The target was a DUF1801 domain-containing protein from Bacteroidota.

Target sequence: MKEGNFYFRQVEPIQSCMLAMRDLILGFSETIEETVKYGSPCFLYLGKPLVYLWIDKKTKAPYFLFVEGRYINHPRLEQGDRKRMKIYAVTPETDINKDEVEEILGLAMEVQLSLNKKKKK

Starting minibinder: MDEFYLLDIDEKIIYRAIKEEEEKYKGNKEAYDMFEYKLEKFLKTGDQSDLMEFIFYIEEEYPLN

Predicted structure:
């Protein structure tokens, strides 16, 4: 699939880091579906994008881009100049803080579930 | 476009994928102007997060029908 090509195009240690990021997301919940949106790895929850993966090409830092970040208050999420989305940047030479990322994933999924319930019936 | 050819392979892929949706913005001048501005900004910065935020923002702020 094209998403596998994105990961394998990256140089180490970025490749291994981003594959670990992918595995962490997919391992968190079987309800999360992997796809590619506009060439960017994308993970869907309830049929809508939950988080994207990308790389800051200037710093070579991989990051999670949380779509509904505006509703998530967490000290490791960075809004920057964004009005909706927030990023969790990782250092490719260090282990990912699994507990911290899973905490944010849980919050993000709660937000999307809440928004989806408001649209049903 | 000289700046496009300086993009790496991953950046070229995202640029082309978004550019291919250009027609859905042409029905709204404000949306189309912002679309062109954001693509031009991406050519200079490579900032994927800015481009993704624009895509979600546009569906809320600019009707495309």

All structures and binding outcomes here, however plausible, were computed rather than measured.

## Step 1: I9F

The binder's I9, in helix 2, rested against target R9 and was changed to F. The variant scored below the starting design, which was kept. F9 still touched R9, so the ring found no new partner, while hydrogen bonds from binder E21 to target Y38 and from binder Q48 to target Y63 disappeared. The extra bulk may have shifted the binder slightly.

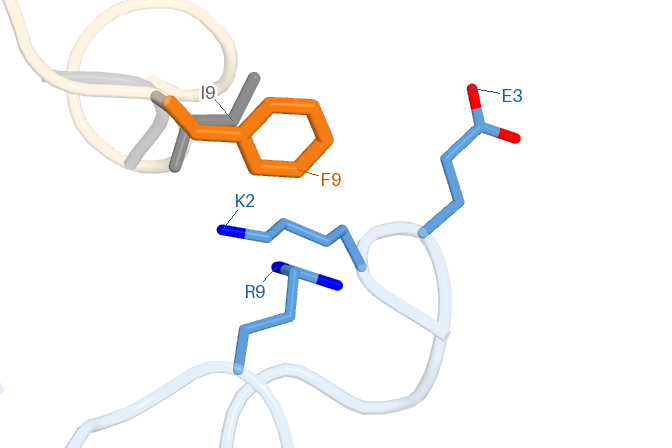
I9F near target K2, E3 and R9, with the old side chain gray, the new one orange and target residues blue. Dashes in these pictures mark polar contacts in a single prediction; only those that persist from model to model count as bonds in the text.

## Step 2: I18V and F56H

Binder I18, in helix 2, touched target Y38, and F56, in helix 4, lay against target P49, V67, R84 and M85. Changed together, they scored far above the start, and both were carried forward. V18 still reached Y38. H56 gave up R84, kept the other neighbors, and added packing and a hydrogen bond with target Y52. A ring with a polar group plausibly suited the tyrosine hydroxyl, though neither change was tested alone.

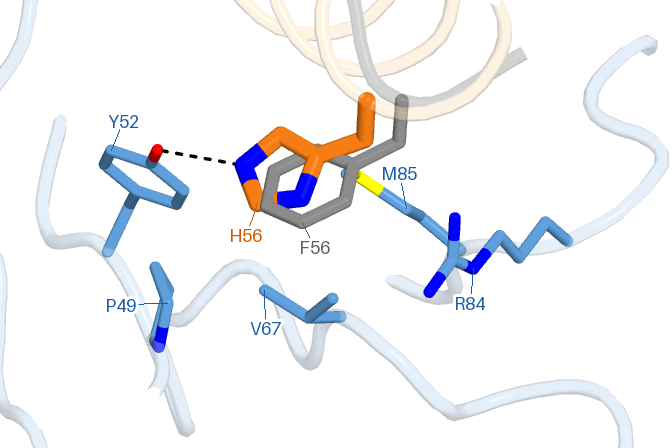
F56H among target P49, Y52, V67, R84 and M85.

## Step 3: I14V

In helix 2, binder I14 sat against target G39 and W54. With V there, the design scored above the best design so far and replaced it. The partners were the same, so the contacts did not explain the gain; a shorter side chain may simply have fitted more easily.

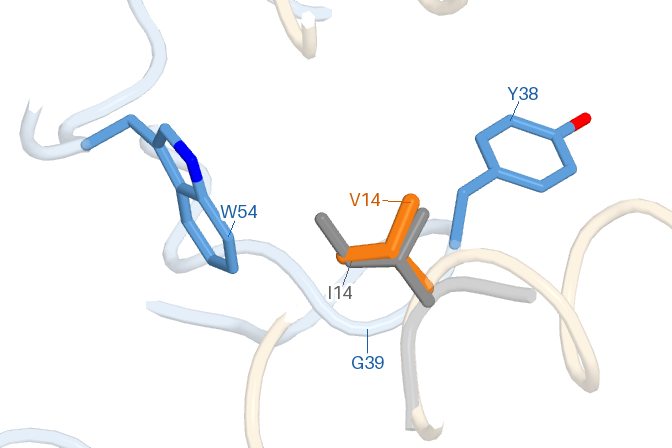
I14V beside target Y38, G39 and W54.

## Step 4: E11R and E53N

Binder E11 touched target K57. E53, in helix 4, lay along the target's R82–M85 loop and hydrogen-bonded to the backbone of K83, R84 and M85. The pair scored far below the best design so far and was dropped. R11 had no lasting contact, and N53 lost the K83 bond and the packing on R84. Both changes removed negative charge facing basic target residues, a likely cost.

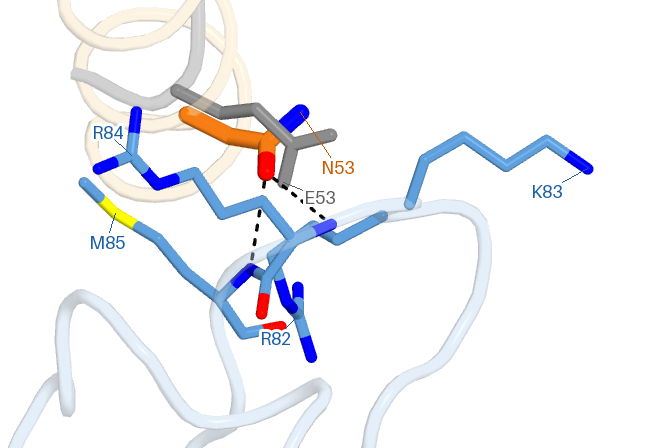
E53N at target R82, K83, R84 and M85.

## Step 5: Q48K and S49Q

In helix 4, binder Q48 hydrogen-bonded to target S40 and Y63 and leaned on W54, while S49 touched target L65 and hydrogen-bonded to R82. This variant scored below the best design so far and was not kept. K48 held S40 and W54 but lost the Y63 bond. Q49 kept the R82 bond and moved from L65 to Y63. Lysine can only donate hydrogen bonds, which may have made it a poor substitute for an amide that also accepts them.

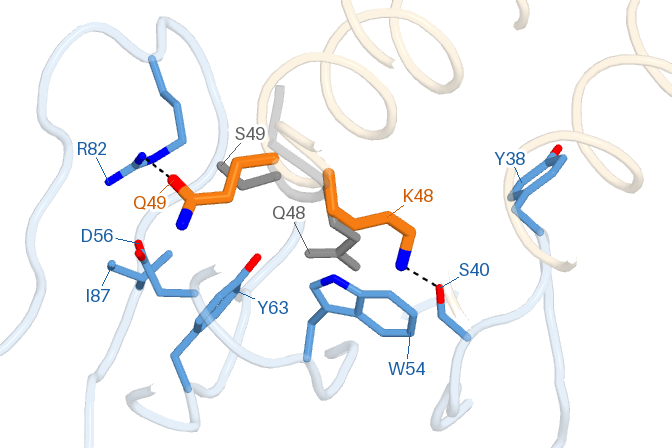
S49Q and Q48K among target Y38, S40, W54, D56, Y63, R82 and I87.

## Step 6: S49R and E59D

Both changes fell in helix 4, where binder S49 contacted target L65 and R82, and E59 hydrogen-bonded to target Y38. They scored far below the best design so far and were discarded. R49 formed a salt bridge with target D56 but came close to the like charge of R82, and the shorter D59 no longer held Y38. Binder Q48 also lost its bonds to S40 and Y63. These costs probably outweighed the new contacts.

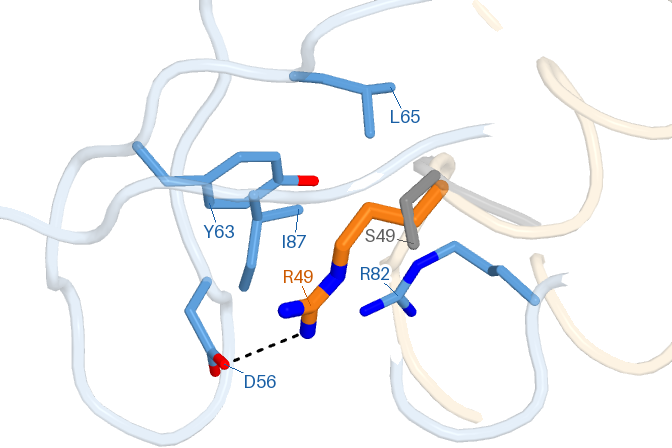
S49R with target D56, Y63, L65, R82 and I87.

## Step 7: V14I and Q48Y

Binder V14, against target G39 and W54, was returned to I, and Q48, which linked target S40 and Y63, became Y. The result scored far below the best design so far, which stayed in place. I14 touched only W54. Y48 bonded to S40 and spread over target Y52, W54 and L65, but lacked the Y63 bond. Undoing step 3 probably contributed, and the broader packing did not rescue the pair.

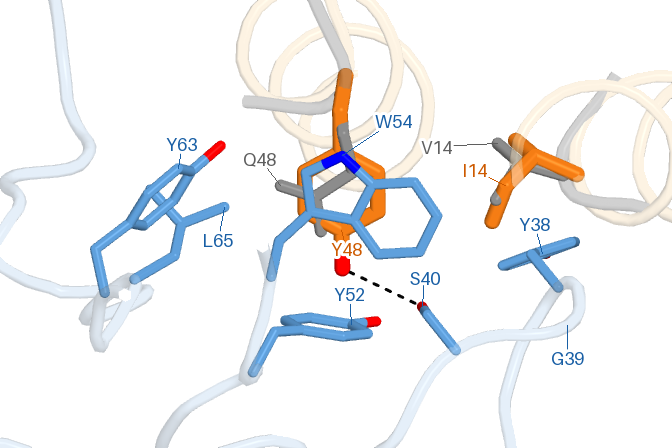
Q48Y and V14I near target Y38, G39, S40, Y52, W54, Y63 and L65.

## Step 8: Q48V

Binder Q48, with its bonds to target S40 and Y63 and its contact with W54, was now changed alone. V scored below Q and was not adopted. It still touched W54 but had no polar group for either bond, suggesting that nonpolar contact was not enough here.

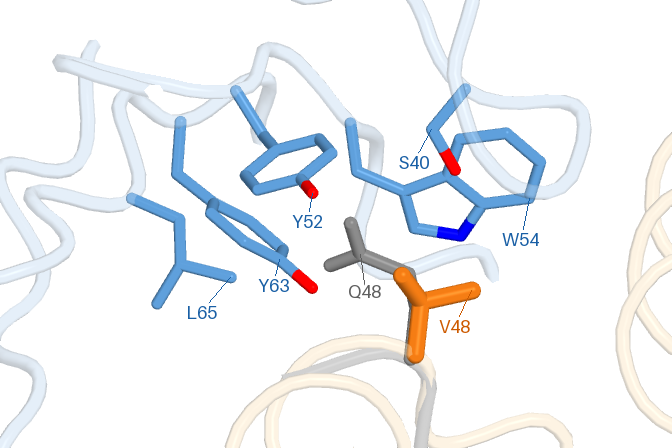
Q48V beside target S40, Y52, W54, Y63 and L65.

## Step 9: E53G

This change removed the side chain of binder E53, which gripped the target backbone from K83 to M85. It scored below the best design so far and was dropped. G53 only grazed M85. A carboxylate suits a loop's exposed backbone NH groups, and glycine offered them nothing; it may also have loosened helix 4.

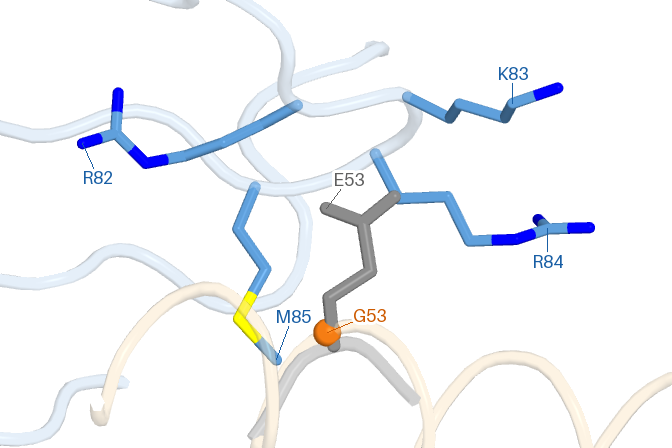
E53G at target R82, K83, R84 and M85.

## Step 10: D8E and Q48K

Binder D8, in a loop, had no stable target contact at this stage, whereas Q48 bridged target S40 and Y63. Together the changes scored far below the best design so far, and neither was retained. E8 also found no partner, and K48 again kept S40 and W54 without the Y63 bond. That loss may have mattered, but the contacts did not explain why the drop exceeded that of step 5.

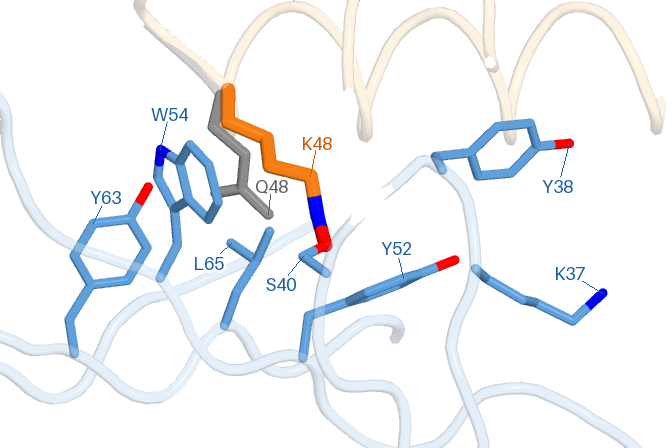
Q48K among target K37, Y38, S40, Y52, W54, Y63 and L65.

## Step 11: Q48S

Binder Q48, the partner of target S40, Y63 and W54, was shortened to S. On its own, this scored far below the best design so far, so Q stayed. S48 touched W54 but made neither hydrogen bond. It was probably too short to reach, and it offered less nonpolar surface than V, which may explain the larger drop.

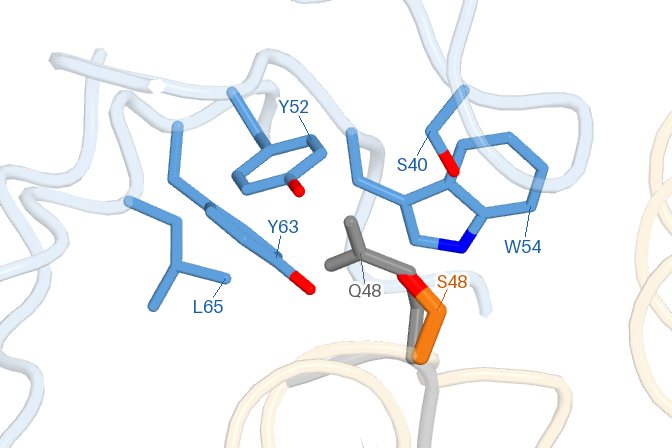
Q48S beside target S40, Y52, W54, Y63 and L65.

## Step 12: M52L and H56F

Binder M52, in helix 4, nestled among target Y38, Y52, L65 and M85. H56 touched target P49, V67 and M85 and hydrogen-bonded to Y52. The double change scored far below the best design so far and was set aside. L52 kept only the tyrosines, and F56 regained R84 but could not form the Y52 bond. Either loss could have been responsible, although the result agreed with step 2 in favoring designs with H56.

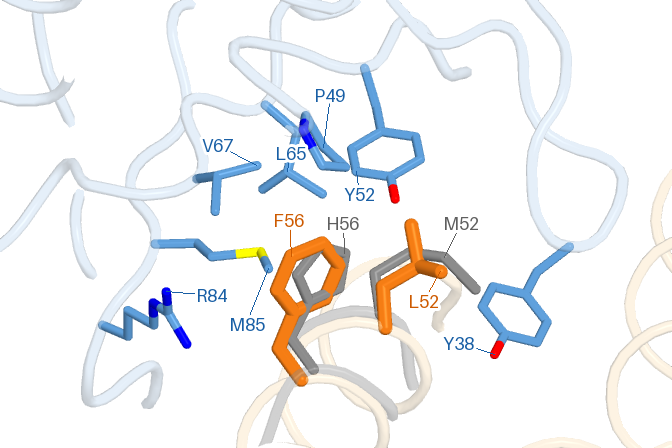
H56F and M52L among target Y38, P49, Y52, L65, V67, R84 and M85.

## Step 13: M52I and I55M

Binder M52 filled the patch formed by target Y38, Y52, L65 and M85, and I55, a helical turn away, rested on Y38. The swap scored above the best design so far, and both changes were carried forward. Unlike L52, I52 kept all of its predecessor's partners, and M55 still touched Y38. Binder T45 gained a backbone hydrogen bond with target K58, while V18 left Y38. A snugger fit was possible, but the credit could not be assigned to either change.

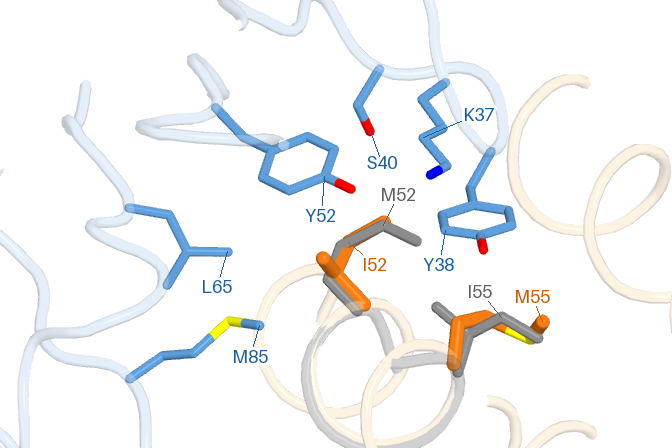
M52I and I55M near target K37, Y38, S40, Y52, L65 and M85.

## Step 14: E11D and E53W

Binder E11 touched target K57, and E53 held the backbone of target K83, R84 and M85. This combination scored below the step 13 design and was dropped. D11 formed a salt bridge with K57, but binder D8 and D10 lost interactions with that lysine, and T45 lost its bond to K58. W53 lay on the loop without hydrogen-bonding to it. As with N and G, losing the carboxylate probably hurt.

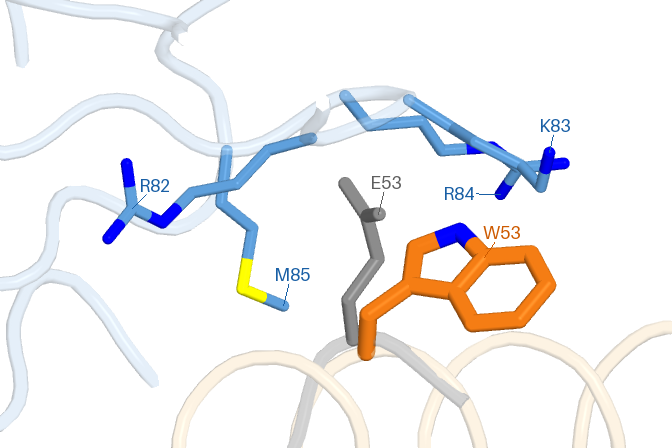
E53W at target R82, K83, R84 and M85.

## Step 15: Y37A and Q48V

Binder Y37, in helix 3, made no persistent target contact, while Q48 still bonded to target S40 and Y63. The changes scored below the best design so far and were not kept. A37 stayed clear of the target, V48 touched only W54, and binder I52 lost target Y38. Q48V alone had lowered the result in step 8, so it may have accounted for this drop too.

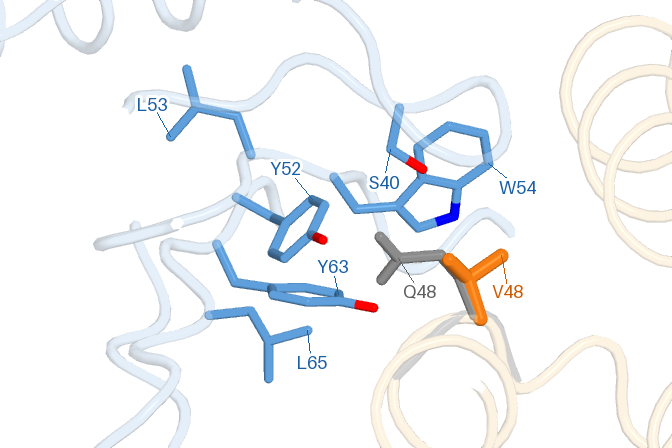
Q48V with target S40, Y52, L53, W54, Y63 and L65.

## Step 16: D10M and S49A

Binder D10, in helix 2, formed salt bridges with target R9 and K57, hydrogen-bonded to Q10 and touched F6 and W54. S49 contacted target L65 and bonded to R82. The variant scored far below the best design so far and was discarded. It could not be placed reliably on the target, so its contacts were unknown. Losing the charged anchor at position 10 was a likely cause, though S49A was not tested separately.

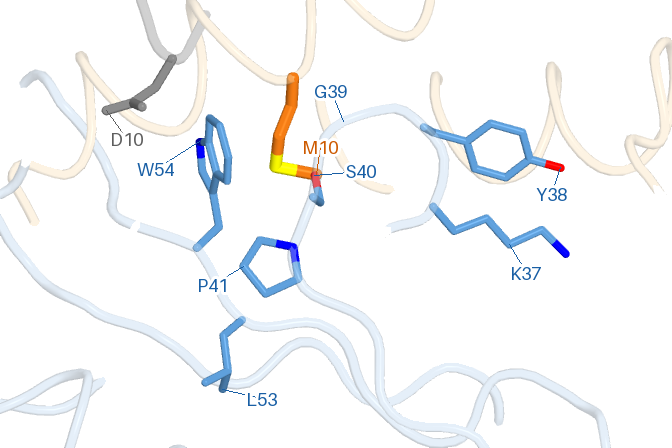
D10M, with the variant overlaid on the earlier design's pose, near target K37, Y38, G39, S40, P41, L53 and W54.

## The best design overall

The step 13 design, carrying I14V, I18V, M52I, I55M and F56H, scored far above the start and had a confidently predicted interface.

Final sequence: MDEFYLLDIDEKIVYRAVKEEEEKYKGNKEAYDMFEYKLEKFLKTGDQSDLIEFMHYIEEEYPLN

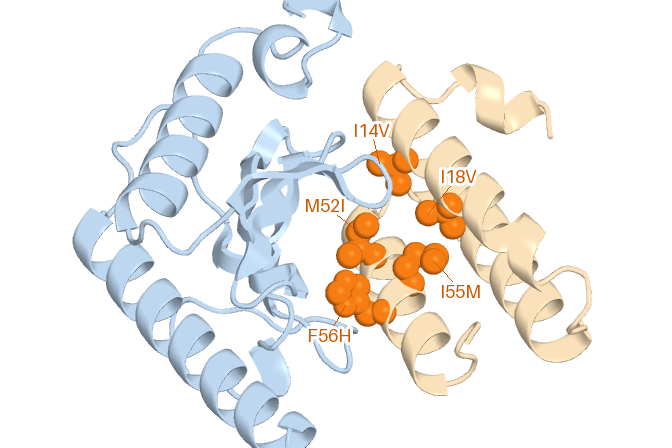
The final complex, with the target pale blue, the binder pale orange and side chains that differ from the start as orange spheres.

## What the target wanted

The predictions favored a binder whose helices 2 and 4 combined compact nonpolar packing with well-placed polar groups. The clearest preferences, from single changes, were Q48 to link target S40 and Y63, E53 to hold the target's K83–M85 backbone, and a small V14 against target G39 and W54.

Paired changes gave less certain support to binder H56, a ring able to hydrogen-bond to target Y52, and to I52 with M55, covering the patch around target Y38, L65 and M85. They also favored keeping an acidic D10 between target R9 and K57, a small polar S49 beside target R82, and E59 long enough to reach target Y38.

The predictions argued against added positive charge near the target's basic loops, an aromatic ring at binder position 9, and L52 combined with F56. Above all, they disfavored giving up the hydrogen bonds at binder positions 48 and 53, even for a larger side chain.